Client: The target is a DUF3806 domain-containing protein from an Acidobacteriota bacterium: MNQLKAIEENAELVINGVGRMCGVQLDYDEKSVEWLDGYIKRNRKDFDEKTVEKMTNILGSFLGECIRRNFGGEWKISENGFGIIFDSKNAVYPFAKTEKHLRNGSEDSIVGLYKMIPVVFNK

The starting binder is a nanobody: QVQLQESGGGLVQAGGSLRLSCAASGSVSSTLRSGWYRQAPGKQREFVAISENEETKYAGSVKGRFTISRDNAKNTVYLQMNSLEPEDTAVYYCNVVIYAASYWGQGTQVTVSA

The predicted pose of the binder on its target:
Amino acid sequence: MNQLKAIEENAELVINGVGRMCGVQLDYDEKSVEWLDGYIKRNRKDFDEKTVEKMTNILGSFLGECIRRNFGGEWKISENGFGIIFDSKNAVYPFAKTEKHLRNGSEDSIVGLYKMIPVVFNK
Amino acid sequence: QVQLQESGGGLVQAGGSLRLSCAASGSVSSTLRSGWYRQAPGKQREFVAISENEETKYAGSVKGRFTISRDNAKNTVYLQMNSLEPEDTAVYYCNVVIYAASYWGQGTQVTVSA
């Protein structure tokens, strides 16, 4: 099951697939998370359940890699979920957040999660 | 959304065997970790067995007696419990972790009489 290896490939697919198809250059940065936030807003209502699951995995990988590369932390699988752990008190769950954004809309915004990390976790 | 249904619990005499099942309504092909936990009256929930990255781990008290396994065609995780002891009496819970969420079953009672 080496799904952690797939995370990096899925994140690159956002850059080299979604970005290229939409004519936008994406990188692992805040501006690209902002663009992807808009992408979800524009497209989410057209996604069926299979597509929500697939997009959660792909876009959640990209969000998580943006977070890990810019703020640190480690990917961890636990009985409580799968996320990026900074320390005993500070963790984020990019896949869970991405799924909520896809299902619920802008009240669960991925860019909101990204921007709060340096403020709340002193990064 | 994944829902988990445990079955196979019940009353058994010491030395006996039971096989617990945990059927998932979602895709188990995206499962990152499957596990069994238990909680005896007045105690905290404790780890029994987990399957992660194609490896299994067991609590010391059940090693050699319990075996976790998975049938992907049936979307089902199993716990084979052999050589049961009264100390194994507990509610047993299934846990499944996927990318976006962690799910828990409602639990199934296992009672081992002397």
């Amino acid at each position: 099951m080496n799904q952690l290896k797939a995370i990096e490939e899925n994140a690159e697919l956002v850059i080299n697939g979604v970005g290229r198809m939409c004519g936008v250059q994406l990188d692992y940065d805040e501006k690209s998370v902002e663009w992807l936030d808009g992408y979800i807003k524009r497209n989410r209502k057209d996604f069926d359940e299979k597509t929500v699951e697939k997009m959660t995995n792909i876009l959640g990988s990209f969000l998580g890699e943006c977070i890990r590369r810019n703020f640190g932390g480690e990917w961890k699988i636990s009985e409580n979920g799968f996320g990026i752990i900074f320390d005993s008190k500070n963790a984020v769950y990019p896949f869970a957040k991405t799924e909520k954004h896809l299902r619920n809309g802008s009240e669960d915004s991925i860019v909101g999660l990204y921007k709060m990390i340096p403020v709340v976790f002193n990064k | 959304q994944v829902q988990l249904q445990e079955s196979g619990g019940g009353l058994v005499q010491a030395g006996g065997s039971l096989r617990l099942s945990c059927a998932a309504s979602g895709s188990v092909s995206s499962t990152l970790r499957s596990g069994w936990y238990r909680q005896a009256p007045g105690k905290q929930r404790e780890f029994v067995a987990i399957s992660e990255n194609e490896e299994t781990k067991y609590a010391g008290s059940v090693k050699g007696r319990f075996t976790i396994s998975r049938d992907n065609a049936k979307n089902t995780v199993y716990l084979q419990m052999n050589s049961l002891e009264p100390e194994d009496t507990a509610v047993y819970y299934c846990n499944v972790v996927i990318y976006a969420a962690s799910y828990w079953g409602q639990g199934t009672q296992v009672t081992v009489s002397a």

Where do they meet?

Consultant: The site centres on target residues Ile77 to Phe82, strand segments joined by a loop at Glu79 and Asn80. Target helices add Gln3, Asn57, Phe95 and Glu99. The binder's CDR3 loop reaches across both parts, while CDR1 and CDR2 touch Ile77 and framework residues surround Glu79. Numbering is sequential along each chain, not an antibody scheme. All structures and binding outcomes here are computed, not measured.

Client: The first trial is Y99R/A100S/A101F/S102A, in CDR3. What happens?

Consultant: Predicted affinity is higher, and this becomes the running best. Binder Tyr99 lies against target Asn57, Phe82 and Phe95; arginine gives up Phe82 but adds hydrogen bonds to Gln3 and Asn57. Binder Ser100 keeps alanine's contact with target Phe95, and its hydroxyl suits a new hydrogen bond to target Glu99. Binder Phe101 reaches target Ala96 and Glu99, where alanine had no steady contact.

Binder Ala102 still touches target Asn80 but loses serine's hydrogen bond to the Glu79 backbone. Binder Arg33 also loses its hydrogen bond to target Ile77, and binder Arg45 its salt bridge to target Glu79. The helical contacts may outweigh these losses, but no single substitution can take the credit.

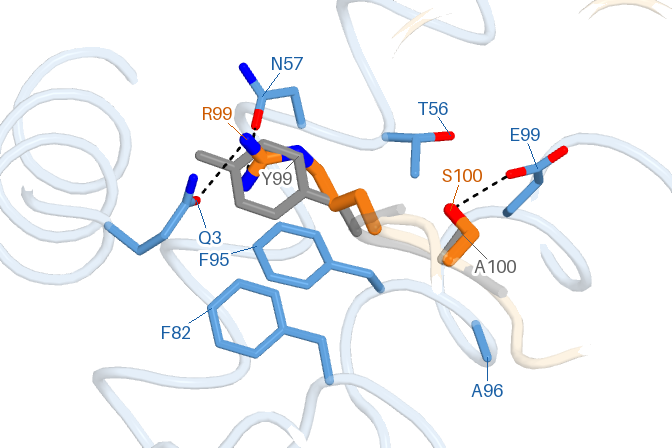
Y99R and A100S near target Gln3, Asn57, Phe95 and Glu99, with old side chains gray, new ones orange and target residues blue. In every panel, a dashed line is a polar contact in that particular model; the discussion ignores those that don't recur across predictions.

Client: What about R33W/N53D/I98E/S100G?

Consultant: It ranks far lower, with no reliable placement on the target. In the running best, binder Arg33 rests on target Ile77 and Ser78, while binder Asn53 and Ile98 make little or no contact. Glycine removes the hydroxyl available to target Glu99, and the added acids may be unwelcome at a site that carries glutamates.

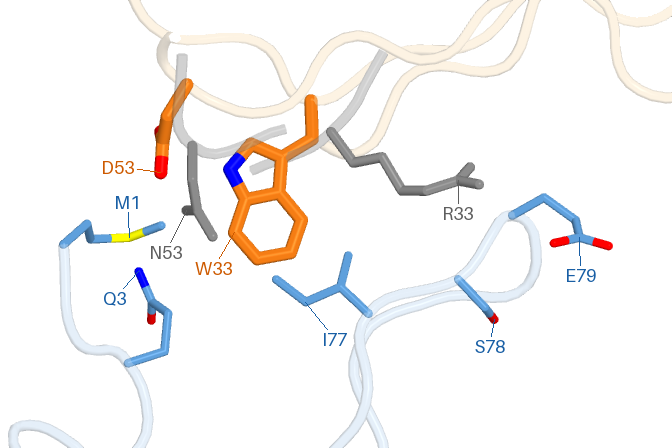
R33W and N53D, overlaid on the earlier pose, near target Ile77, Ser78 and Glu79.

Client: And I98P/A102P?

Consultant: Predicted binding is much weaker, and the binder's position becomes uncertain. Binder Ile98 only grazes target Phe82, and binder Ala102 touches target Asn80. Proline restricts the backbone and removes its amide hydrogen, so CDR3 may no longer adopt the shape it needs.

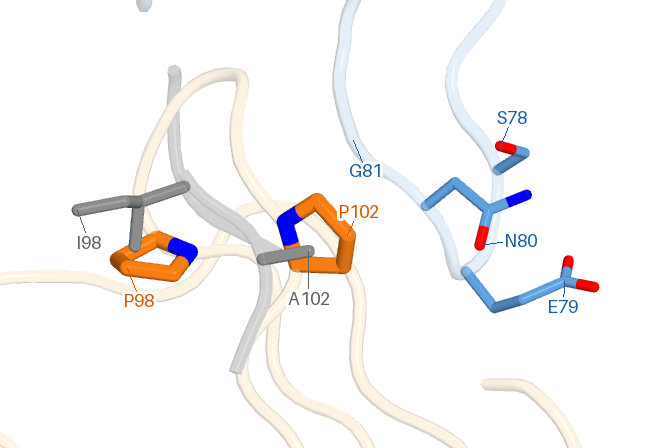
A102P and I98P, overlaid on the earlier pose, near target Glu79, Asn80 and Gly81.

Client: How does L32F/R33Y/E52Q/V97R fare?

Consultant: It ranks far below the running best and finds no dependable fit. All the replaced residues touch target Ile77, and binder Val97 also lies against target Glu79 and Gly81. A larger ring at binder position 32 and a long arginine at 97 may crowd this patch.

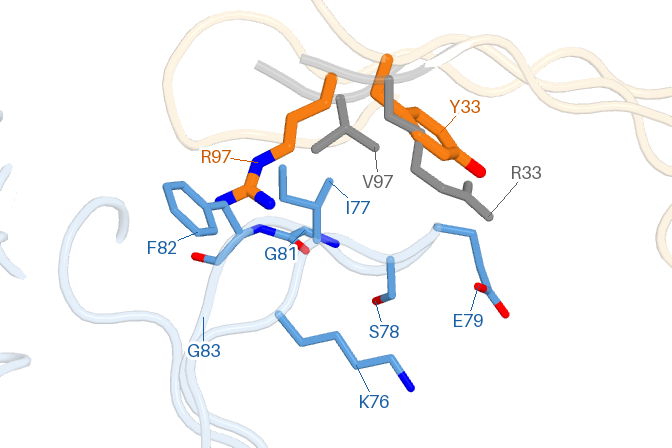
V97R and R33Y, overlaid on the earlier pose, near target Ile77, Glu79, Gly81 and Phe82.

Client: What does V28I/T56L do?

Consultant: Predicted affinity is much lower, with no trustworthy complex. Neither binder Val28 in CDR1 nor binder Thr56 in CDR2 steadily touches the target, so the contacts don't explain this.

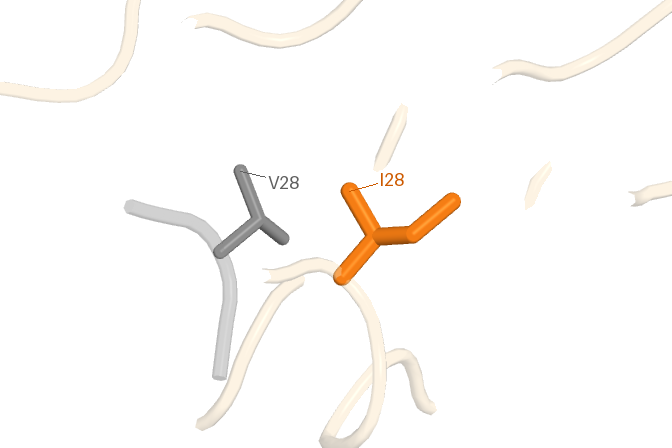
V28I, with no target residue close enough to be drawn.

Client: And R33K/N95A?

Consultant: This ranks far lower, and its binding geometry is unresolved. Binder Asn95 sits against target Glu79 and hydrogen-bonds to its backbone, which alanine's side chain cannot do. Lysine keeps the charge of binder Arg33 but lacks its flat end group, which may matter beside target Ile77 and Ser78.

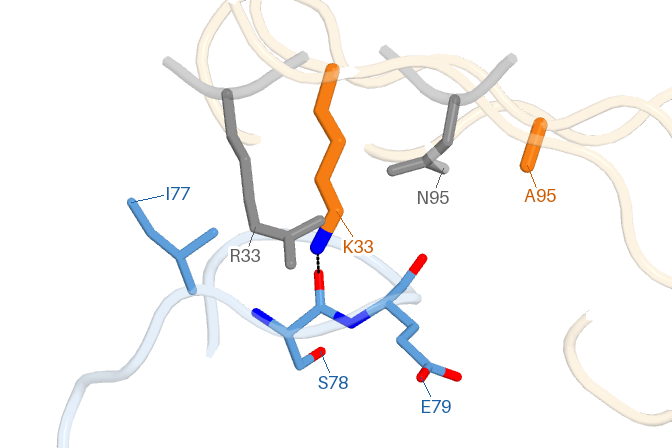
R33K and N95A near target Ile77, Ser78 and Glu79.

Client: What comes of L32E/R33F/R99L/S100R?

Consultant: Much weaker predicted binding, without a settled arrangement. Glutamate puts a charge where binder Leu32 meets the hydrophobic target Ile77 and Phe82. At binder position 100, arginine could in principle pair with target Glu99, but may be too large for serine's place beside target Phe95. The other substitutions remove both binder arginines on this face, further blurring the cause.

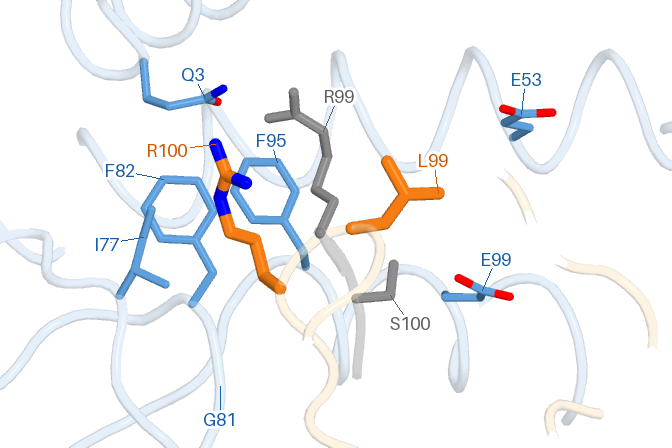
S100R and R99L, overlaid on the earlier pose, near target Phe82, Phe95 and Glu99.

Client: How about R33S/N53L?

Consultant: The design ranks far lower and cannot be placed reliably. Binder Asn53 has no steady contact to lose, so suspicion falls on position 33, where serine may be too short to cover target Ile77 and Ser78. An indirect effect of the leucine remains possible.

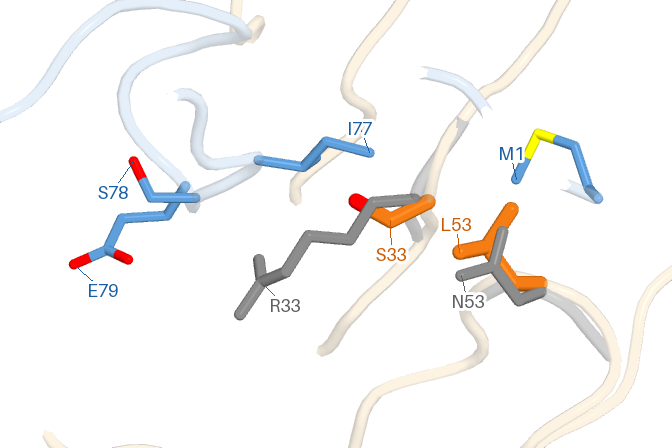
R33S and N53L, overlaid on the earlier pose, near target Ile77, Ser78 and Glu79.

Client: And L32I/S100T?

Consultant: Predicted affinity is far lower, and no convincing complex emerges. Isoleucine is still hydrophobic and threonine still has a hydroxyl, but both branch next to the backbone. That shape may disturb the fit of binder position 32 against target Ile77 and Phe82, or of 100 against target Phe95 and Glu99.

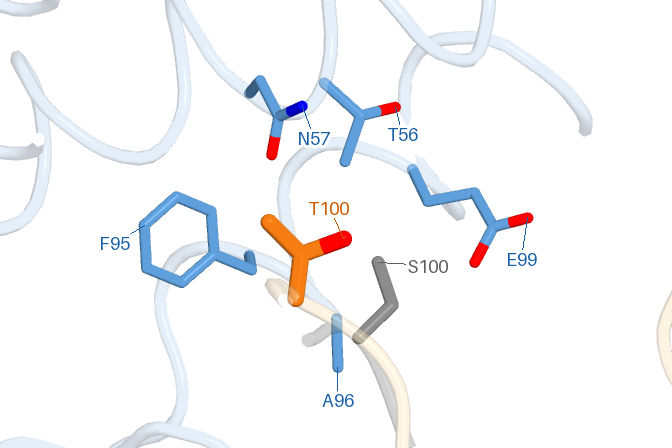
S100T near target Phe95, Ala96 and Glu99.

Client: What happens with R33N/A102R?

Consultant: It ranks much lower, with the binder's orientation in doubt. Asparagine shortens the side chain lying along target Ile77 and Ser78, while arginine adds bulk where binder Ala102 meets target Asn80. Either could spoil the fit around the target's loop.

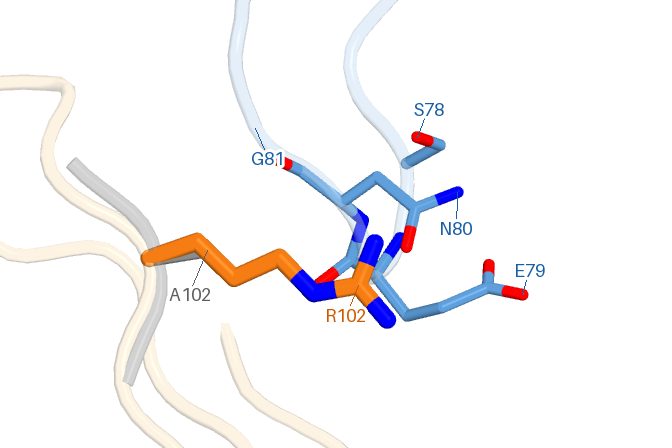
A102R, overlaid on the earlier pose, near target Glu79, Asn80 and Gly81.

Client: And R99L/F101N?

Consultant: Predicted binding is about the same, so the running best stands. Binder Leu99 loses arginine's hydrogen bonds to target Gln3 and Asn57, but still touches Asn57 and Phe95 and adds Phe82. Binder Asn101 loses the ring's contacts with target Ala96 and Glu99, while binder Ser100 settles against that glutamate. Gains may offset losses, but neither the arginine nor the phenylalanine appears indispensable.

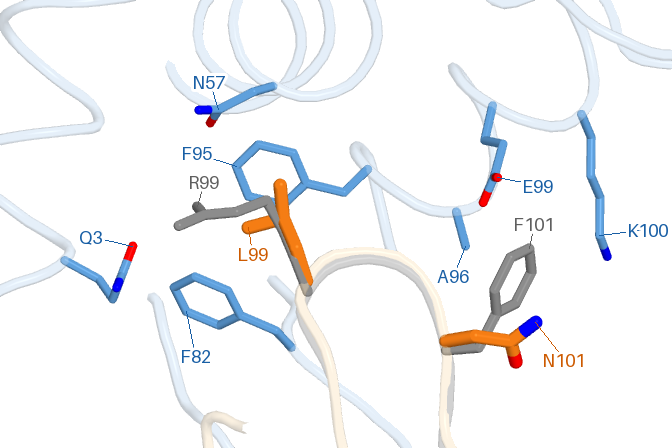
R99L and F101N near target Asn57, Phe82, Phe95, Ala96 and Glu99.

Client: What about N95I/A102G?

Consultant: It ranks far lower and lacks a credible docked position. Isoleucine's side chain cannot reproduce binder Asn95's hydrogen bond to the target Glu79 backbone. Glycine removes the methyl group beside target Asn80 and may loosen CDR3.

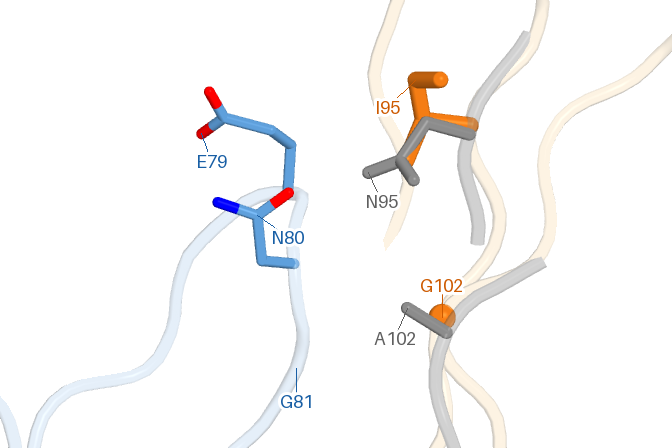
A102G and N95I, overlaid on the earlier pose, near target Glu79, Asn80 and Gly81.

Client: How does R99P/S100P do?

Consultant: Predicted affinity is much lower, and the interface is undefined. Prolines cannot supply the hydrogen bonds from binder Arg99 to target Gln3 and Asn57, or from binder Ser100 to target Glu99. Since leucine is tolerated at binder position 99, a distorted backbone or the missing serine is the likelier cause.

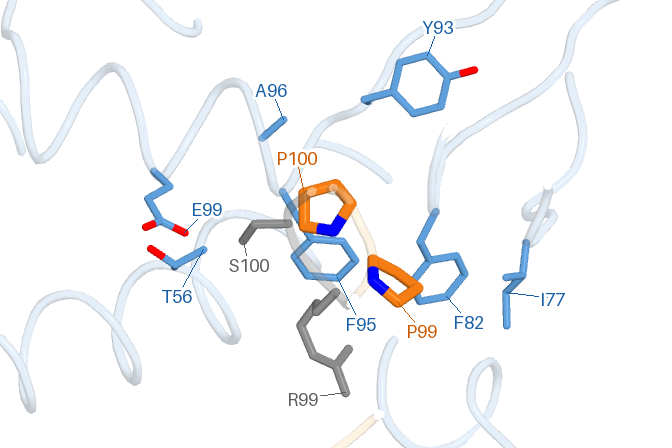
S100P and R99P, overlaid on the earlier pose, near target Phe82, Phe95 and Glu99.

Client: And S30N/I98S?

Consultant: Predicted binding is stronger, making this the running best. Binder Asn30 just brushes target Glu53, where serine had no steady contact, and binder Ser98 grazes target Phe82 as isoleucine did. Binder Val97 loses contact with target Ile77, and binder Arg99 its hydrogen bond to target Gln3. In this design binder Ser29 hydrogen-bonds to target Glu53, so the loops may sit differently, but the substituted residues' own contacts don't explain the gain.

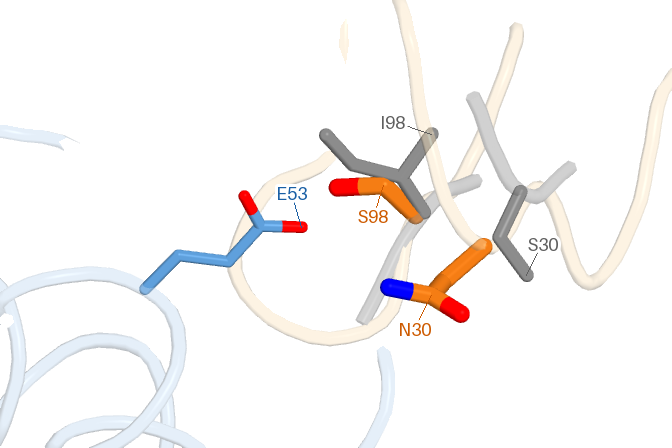
I98S and S30N, with target Glu53.

Client: What does R33Y/R99W/S100N/A102T give?

Consultant: It ranks far below the new running best, with no reliable pose. Binder Arg33 now spans target Ile77, Ser78 and Glu79, and tyrosine removes its positive charge near that acid. The CDR3 substitutions all add bulk, beside target Asn57, Phe95, Glu99 and Asn80, where room may be limited.

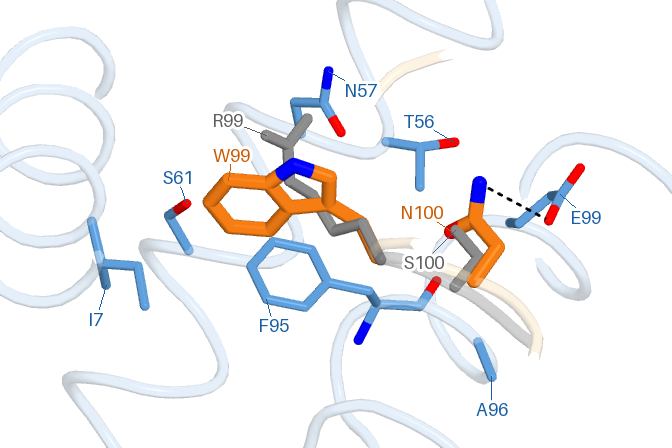
R99W and S100N near target Asn57, Phe95 and Glu99.

Client: And S29P/R33S/V97T/R99Y?

Consultant: Predicted binding is much weaker, and the placement is again uncertain. Proline removes the binder Ser29 hydroxyl near target Glu53, serine shortens binder position 33, and threonine adds polarity against target Glu79 and Gly81. Binder Tyr99 fits in the starting design, so it is a less obvious suspect.

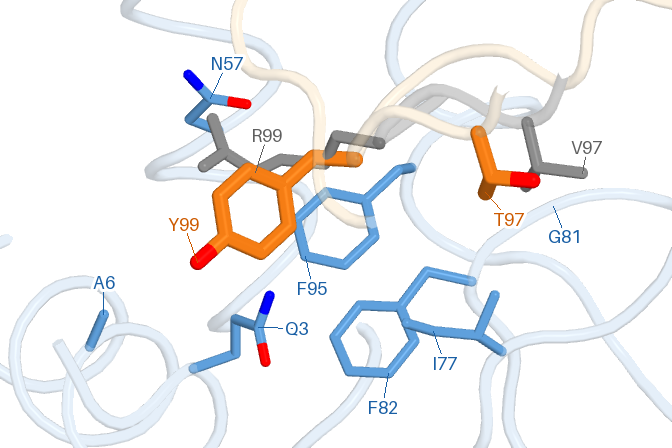
R99Y and V97T near target Asn57, Gly81, Phe82 and Phe95.

Client: Which design is best overall?

Consultant: The one carrying S30N/I98S/Y99R/A100S/A101F/S102A. It ranks far higher than the start, and its interface is predicted with confidence: QVQLQESGGGLVQAGGSLRLSCAASGSVSNTLRSGWYRQAPGKQREFVAISENEETKYAGSVKGRFTISRDNAKNTVYLQMNSLEPEDTAVYYCNVVSRSFAYWGQGTQVTVSA

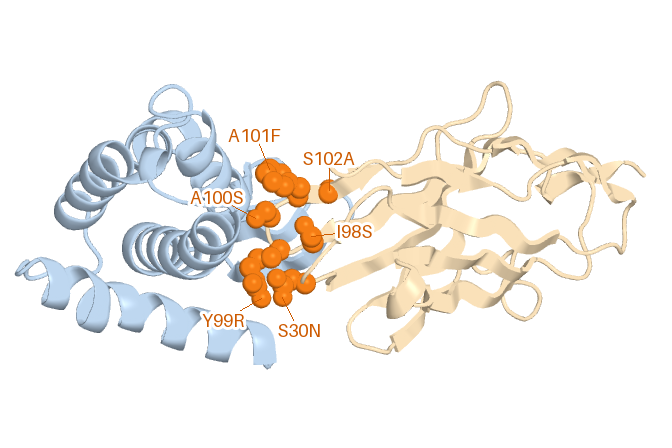
The final complex, with the target pale blue, the binder pale orange and side chains that differ from the start as orange spheres.

Client: What does this target want from a binder?

Consultant: On the target's strands and loop, the predictions favor hydrophobic binder Leu32 against Ile77 and Phe82, and long, basic Arg33 along Ile77 to Glu79. They keep binder Asn95 hydrogen-bonded to the target Glu79 backbone, with Tyr37, Val97 and Trp104 around it, and a small Ala102 beside target Asn80.

On the helices, they favor small hydroxyl side chains: binder Ser29 at target Glu53, and binder Ser100 at target Glu99. Binder position 99 covers target Asn57 and Phe95 and accepts arginine or leucine. Binder Phe101 contacts target Ala96, Glu99 and Lys100, but seems replaceable.

The predictions disfavor CDR3 prolines, extra bulk at binder positions 97, 100 and 102, and replacing binder Leu32, Arg33 or Asn95. Those substitutions always come with others, so each warning is an inference from combinations.